Designing a Minibinder for a Bacterial ThuA Domain-Containing Protein

Target sequence: MPAAKQKRILLLYGGWRGHSPKRFADFALTKLLTEYDVTCSESLRALRRPYLDGFECLLPIWTFGKLSDKQQNALLEAVAGGLGYVGWHGNASSFLECRPHKFMLGGQFVGHPGGNHIKYPVRFLNNDPLVKGLKDVTVRSEQYYLLVDPAVKVLAASPMHGGDQRWLKGVTMPMAWKKKWGRGRVFYCALGHTVDVLDTPPVTTLLKRALAWACRNSSQKF

Starting binder sequence: SEEAAEEFLEEFAESMLHMFMQFYQFNPSPDDTAEDMLEQLREFLEMNREYMEDAFEEFLEEERER

This is the structural model for those sequences.
């Protein structure tokens, strides 16, 4: 192929202010998306077809929120048709009462036992080009407990601290994964309560790799 | 019709309440006071304003087509 055209990313940010969506959008624009043709939107009304079909990947920075039936169908059908989906942290709680989004994402947030300042390791499994060569990190943040779809390919994991939920201590929790939704490539990373957690070099590298991998018509192997 | 509007409002209110309780479950007030709960309800409604506007407009359009 001749020189590649820039891939088009829809950066959709809003929802719950507790996850600072504007701050994360600024991080994405300056650290992750510099080589892309980026369109920003702050409205779930952007989740429509054929508009979504003009993008190679959706990066939604959105916790909670509610999709209309039309928006839900447009999102799920666009991803099934090949639109990439890269999400993090609060996306495990995106779009209240939208069960198909949970199927597509491959996981559901339950809670973060122990609160906001748990020190824990995140181990990259060295089982995929997305994580090959990445050094493990230690973070101090929320540690998500997730219910996870058996169909995902786990890329990173962490032993649960558990907080006051003593029977959770030591449970191996998937912290990043990939999967398919029809022809669409879906990536999720549980990290990212604050920007500094994502702005940690192995994590930033993973996110850059995930965006390139997920884009529609990516030549990379699943 | 008045009956159709009442049914829509009842179903809409039940859905919104259920969603608020999910939101509150994941974002509880530190002191669990009525004032803190009302502030979280205000944030929840603002966060979903666009959805509510679109849902009401869709209902009104459907009523006009009858």
């Amino acid at each position: 192929m001749p020189a590649a055209k820039q891939k088009r990313i829809l950066l959709l940010y809003g929802g719950w202010r507790g996850h600072s969506p504007k701050r994360f959008a600024d991080f994405a624009l300056t650290k992750l998306l510099t080589e892309y043709d980026v369109t920003c939107s702050e409205s779930l009304r952007a989740l429509r077809r054929p508009y979504l079909d003009g993008f190679e990947c959706l990066l939604p920075i959105w916790t909670f929120g509610k999709l209309s039936d039309k928006q839900q169908n447009a999102l799920l059908e666009a991803v099934a048709g090949g639109l990439g989906y890269v999400g993090w942290h609060g996306n495990a709680s995106s779009f209240l009462e939208c069960r198909p989004h949970k199927f597509m994402l491959g996981g559901q947030f339950v809670g973060h036992p122990g609160g906001n300042h748990i020190k824990y390791p995140v181990r990259f499994l060295n089982n995929d080009p997305l994580v090959k060569g990445l050094k493990d990190v230690t973070v101090r943040s929320e540690q998500y407990y997730l219910l996870v779809d058996p169909a995902v390919k786990v890329l990173a994991a962490s032993p649960m601290h558990g907080g006051d939920q003593r029977w959770l201590k030591g449970v191996t929790m998937p912290m990043a994964w990939k999967k398919k939704w029809g022809r669409g490539r879906v990536f999720y990373c549980a990290l990212g309560h604050t920007v500094d957690v994502l702005d940690t070099p192995p994590v930033t590298t993973l996110l850059k790799r995930a965006l390139a991998w997920a884009c529609r018509n990516s030549s990379q192997k699943f | 019709s008045e009956e159709a509007a009442e049914e829509f409002l009842e179903e809409f209110a039940e859905s919104m309440l259920h969603m608020f309780m999910q939101f509150y479950q994941f974002n509880p007030s530190p002191d669990d006071t009525a004032e803190d709960m009302l502030e979280q309800l205000r944030e929840f409604l603002e966060m979903n304003r666009e959805y509510m506007e679109d849902a009401f407009e869709e209902f009104l359009e459907e009523e006009r087509e009858r």

Every structure and binding outcome described here comes from computation rather than measurement.

1. The first mutant combines N27G, D54K and E58P. In the starting binder, our baseline, loop residue Asn27 rests against target Trp16. On the second helix, Asp54 forms a salt bridge with target Arg45 and Glu58 grazes target Lys70. Relative to the baseline, these mutations greatly weaken the predicted association, and no reliable bound structure emerges. Lysine may repel Arg45, and proline may disrupt the helix.

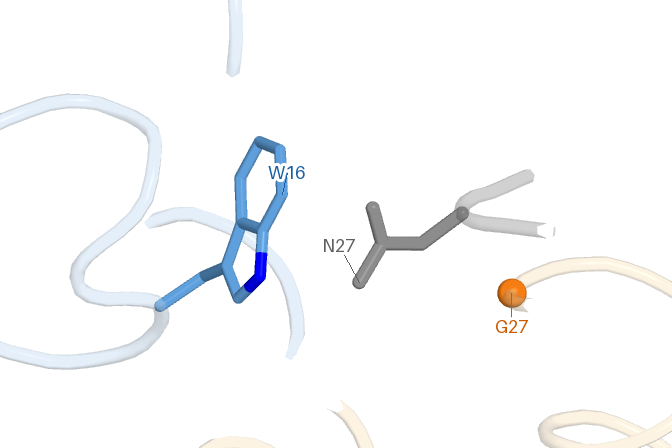
N27G near target Trp16, with the old side chain in gray, the new in orange and target residues in blue. Here and below, any dashes link polar atoms that lie close in one sampled model; the text counts only contacts that most of the models share.

2. Next come M47F, E50D and E53W, all on the second helix. Met47 lies against target Gly15, Trp16 and Phe64. Glu50 hydrogen-bonds to target Ser43 and the Leu44 backbone and, like Glu53, pairs with target Arg45. For this mutant, predicted affinity declines sharply. Its placement is uncertain, but the shorter aspartate may miss its partners and the rings may not fit.

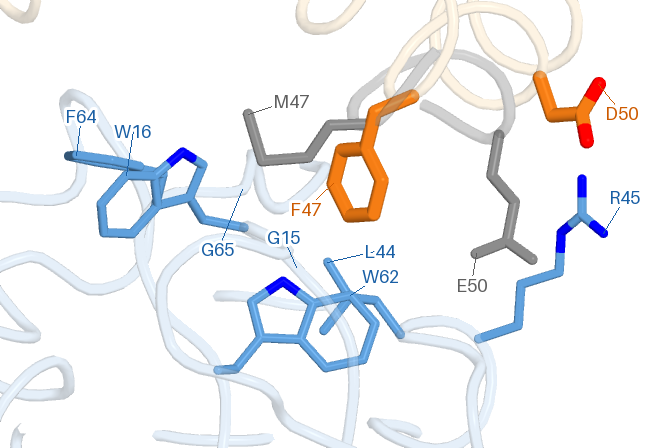
M47F and E50D near target Trp16, Leu44, Arg45 and Phe64.

3. Consider F26Q, E43L and F44Y. Phe26, on the first helix, contacts target Phe64 and Phe109. On the second, Glu43 hydrogen-bonds to target Trp16 and Phe44 brushes target Leu96. The predicted result is a regression from the baseline. Gln26 keeps both aromatic neighbors, while Leu43 and Tyr44 make no lasting contact. The lost hydrogen bond may contribute, though no mutation is tested alone.

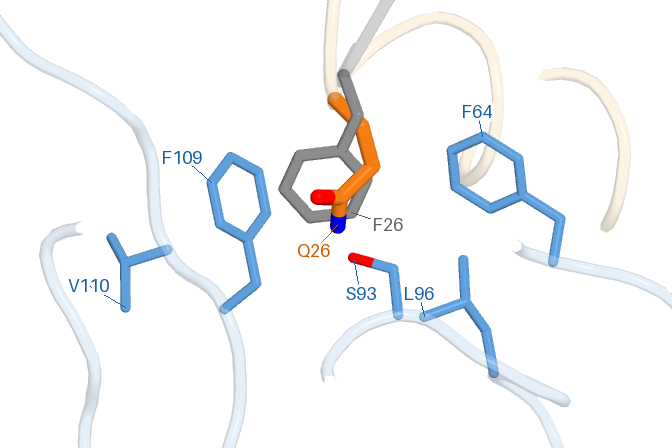
F26Q among target Phe64, Ser93, Leu96 and Phe109.

4. E50Q, D54G and E58Y replace three binder acids: two paired with target Arg45, and one at the edge of target Lys70. If they go ahead, the baseline is expected to be by far the better binder. The mutant finds no dependable position. Neutralizing Glu50 plausibly weakens its polar network, and glycine may loosen the helix.

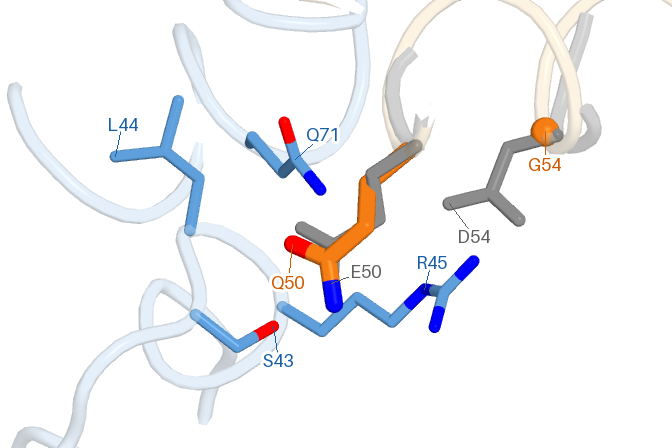
E50Q and D54G near target Ser43, Leu44, Arg45 and Gln71.

5. D54V alone changes the aspartate paired with target Arg45. According to the prediction, this mutant binds better than the baseline, and it is carried forward. Val54 now leans on Arg45, while binder Glu57 gains a salt bridge to it. Binder Ser15 also hydrogen-bonds to target Lys66, and binder Gln22 meets target Leu96. Arginine has a hydrocarbon stem as well as a charged tip, so a small nonpolar neighbor probably suits it when other acids satisfy the charge.

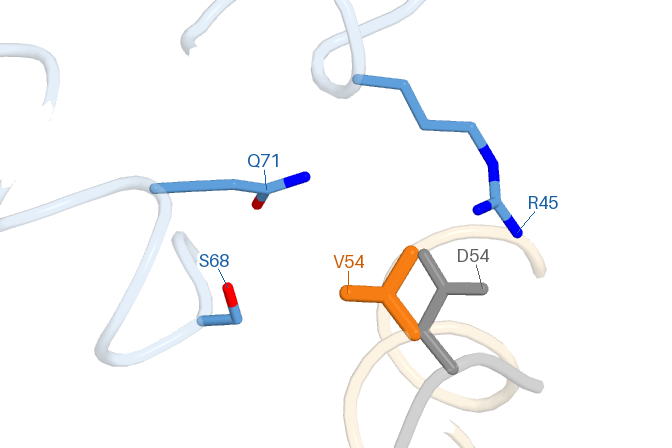
D54V near target Arg45, Ser68 and Gln71.

6. Now take Q22N, N27H and E57D. These binder positions touch target Leu96, Trp16 and Arg45, respectively. The mutations markedly weaken the modelled association, leaving no trustworthy complex. Two of them shorten a side chain while keeping its chemistry, which suggests that reach matters, although the loop histidine could also be responsible.

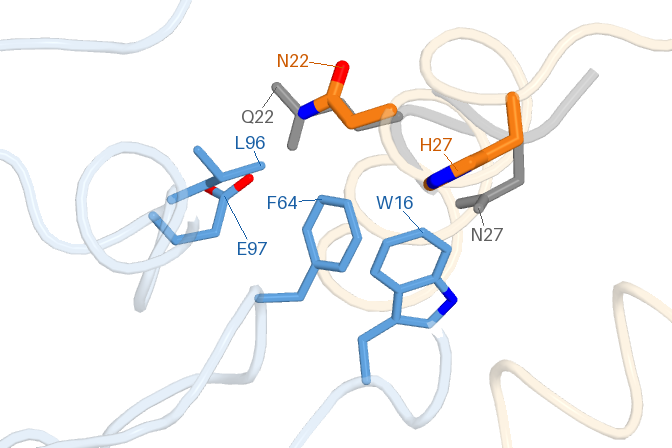
N27H and Q22N near target Trp16, Phe64, Leu96 and Glu97.

7. E61Q alters a second-helix glutamate that forms a salt bridge with target Lys70. Computed affinity falls steeply, and the binding mode becomes uncertain. Glutamine is nearly the same size but neutral, so this single mutation points to the importance of the charge.

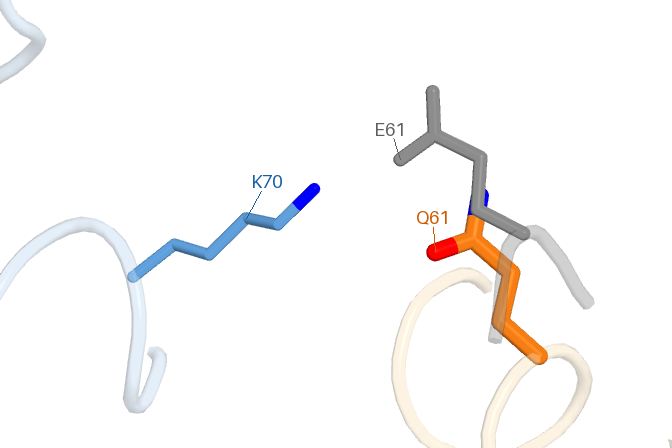
E61Q beside target Lys70.

8. E57N, E58V and E62W alter the same stretch of helix. Glu57 pairs with target Arg45, Glu58 now hydrogen-bonds to target Ser68 and contacts Lys70, and Glu62 only skims that lysine. The prediction is a large step back from the baseline, without a credible bound arrangement. Removing three acids probably spoils the match to this positive surface.

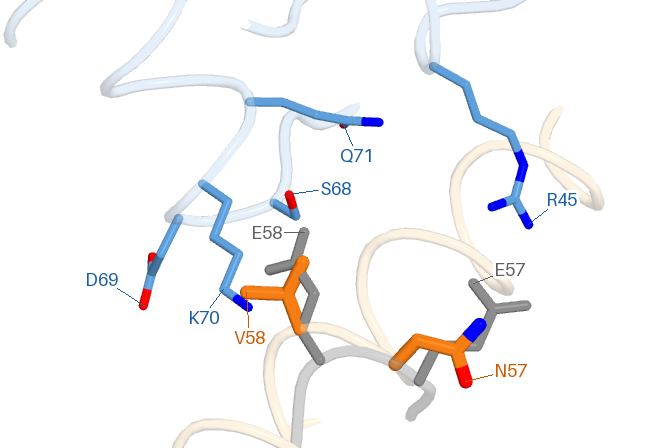
E58V and E57N near target Arg45, Ser68, Lys70 and Gln71.

9. M19S, F23Y and F26Q lie on the first helix. Met19 contacts target Lys66 and Glu97, Phe23 contacts target Trp16 and Phe64, and Phe26 sits among target Phe64, Leu96 and Phe109. With these mutations, the baseline is expected to be outperformed, and the mutant replaces it. Ser19 hydrogen-bonds to Lys66 and Glu97. Tyr23 retains only Phe64, while Gln26 keeps its neighbors and adds a hydrogen bond to target Ser93. Binder Met16 and Asn48 also engage Lys66. Polar groups seem to suit this mixed surface, though the credit cannot be divided. F26Q also appears in mutant 3, so its value may depend on its companions.

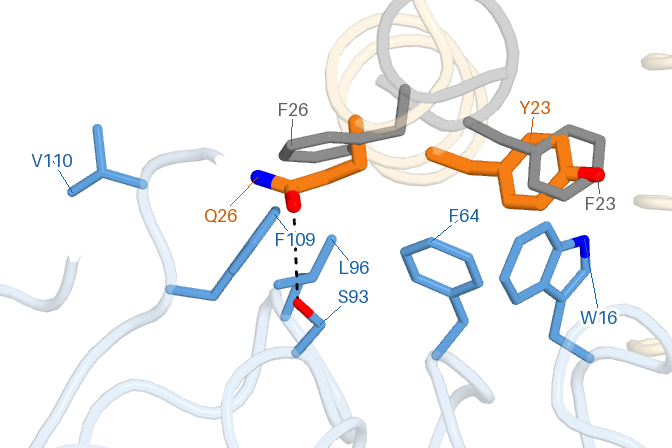
F26Q and F23Y near target Trp16, Phe64, Ser93, Leu96 and Phe109.

10. Turn to N27M, E50P and E53D. Asn27 now touches target Phe64, Glu50 holds target Ser43, Leu44 and Arg45, and Glu53 shares that arginine. According to the prediction, the mutant binds far worse than the baseline, and its position is unresolved. Proline removes Glu50's polar side chain and probably distorts the helix too.

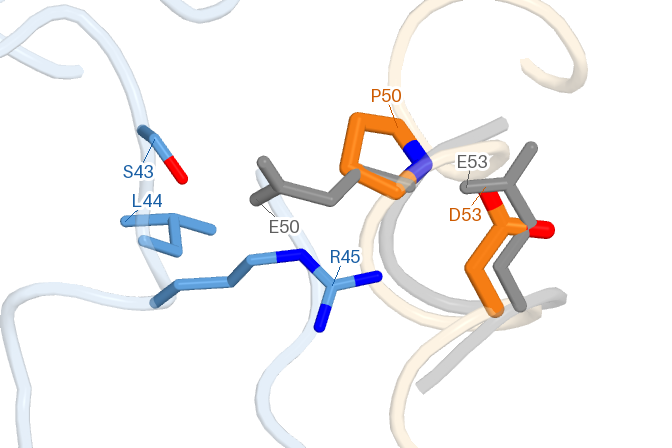
E50P and E53D near target Ser43, Leu44 and Arg45.

11. S19T, E53L and E57P affect both helices. Ser19 hydrogen-bonds to target Lys66 and Glu97, and both glutamates pair with target Arg45. Relative to the baseline, the computed association is much weaker, with no convincing docked structure. Losing two acids while introducing a helical proline is a likely cause, so we learn little about threonine.

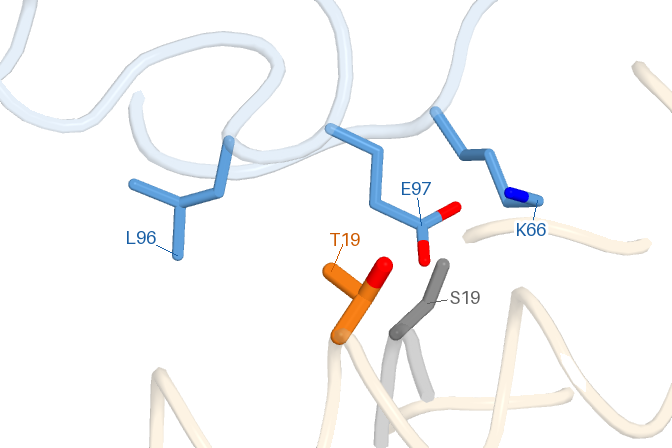
S19T near target Lys66, Leu96 and Glu97.

12. The next mutant carries A5L, H18R and N27V. On the first helix, Ala5 has no stable target contact and His18 rests on target Glu97, while in the loop Asn27 touches target Phe64. Predicted affinity improves, making this the baseline. Arg18 forms a salt bridge with Glu97, Val27 and binder Pro28 settle against target Trp16, and binder Gln26 hydrogen-bonds to the backbone of target Phe109. Leu5 stays off the interface. Charge pairing and nonpolar packing may both contribute.

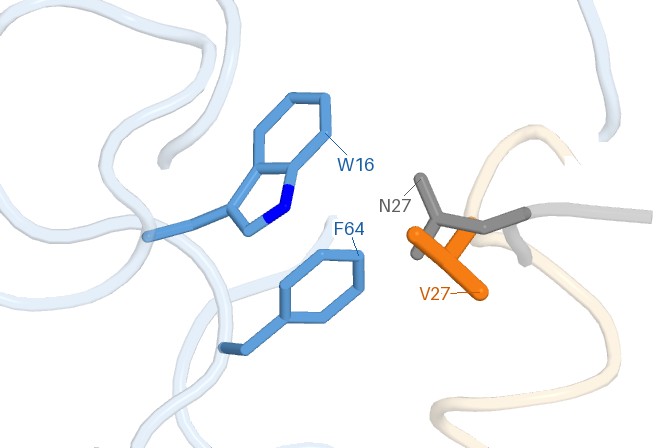
N27V near target Trp16 and Phe64.

13. E2L, E11D and E65A change binder glutamates with no persistent target contact. The prediction shows essentially no change, and the baseline stays. The replacements make no steady contact either, which probably explains the tolerance. Binder Gln26 loses its bond to the target Phe109 backbone at no evident cost.

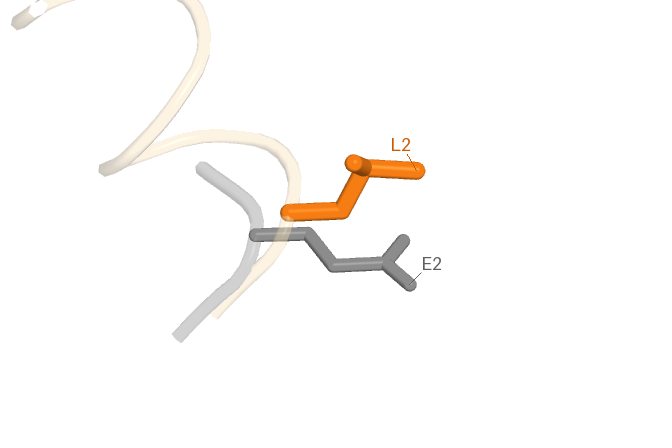
E2L, with no target residue close enough to be drawn.

14. Consider M16Y, P28N and Y51R. Binder Met16 touches target Lys66, Pro28 touches target Trp16, and Tyr51 lies along target Lys66, Leu67 and Ser68. If these mutations are made, the baseline is expected to remain much the stronger binder. No clear complex is obtained. Arginine may be repelled by Lys66, and losing proline may relax the loop.

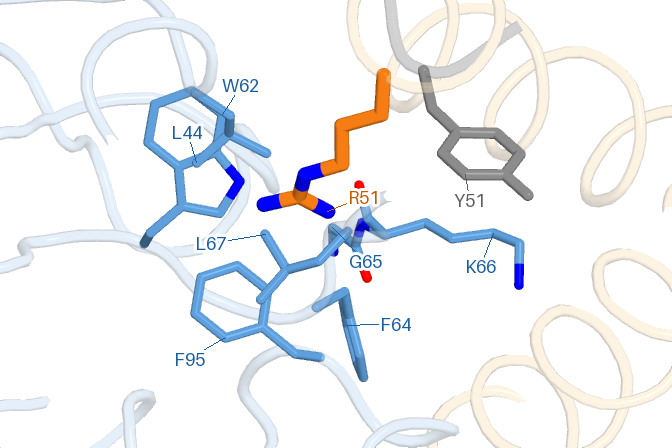
Y51R near target Phe64, Gly65, Lys66 and Leu67.

15. Q22V changes a first-helix glutamine that contacts target Leu96 and hydrogen-bonds to the backbone of target Glu97. According to the prediction, the mutant binds worse than the baseline. Val22 keeps the Leu96 contact but cannot make that hydrogen bond, and binder Ser15 and Arg18 also lose Glu97. Glutamine therefore appears to support a wider polar network.

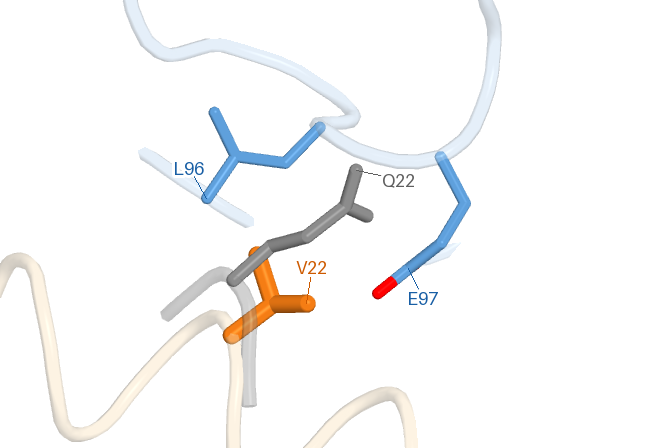
Q22V beside target Leu96 and Glu97.

The best design is mutant 12, which carries A5L, H18R, M19S, F23Y, F26Q, N27V and D54V and is predicted to bind far better than the starting design.

Final binder sequence: SEEALEEFLEEFAESMLRSFMQYYQQVPSPDDTAEDMLEQLREFLEMNREYMEVAFEEFLEEERER

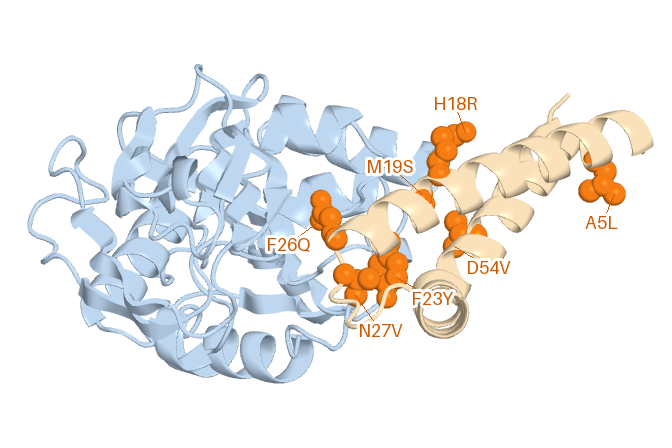
The final complex, with the target in pale blue, the binder in pale orange and side chains that differ from the start as orange spheres.

For this target, the predictions favor an acidic second helix on the binder. Glutamates at 50, 53 and 57 surround target Arg45, with a small nonpolar residue at 54, while Glu58 and Glu61 meet target Ser68 and Lys70. On the first helix they favor Ser15, Arg18, Ser19 and Gln22 around target Lys66 and Glu97, and Gln26 reaching target Ser93. Binder Tyr23, Val27, Pro28 and Met47 cover the aromatic patch of target Trp16 and Phe64, and binder Tyr51 lies along target Lys66 to Ser68.

The clearest changes to avoid, each tested alone, are neutralizing binder Glu61 and replacing binder Gln22 with valine. Evidence from combined mutations also argues against shortening the contacting glutamates, putting proline or glycine in the second helix, and placing positive charges beside target Arg45 or Lys66.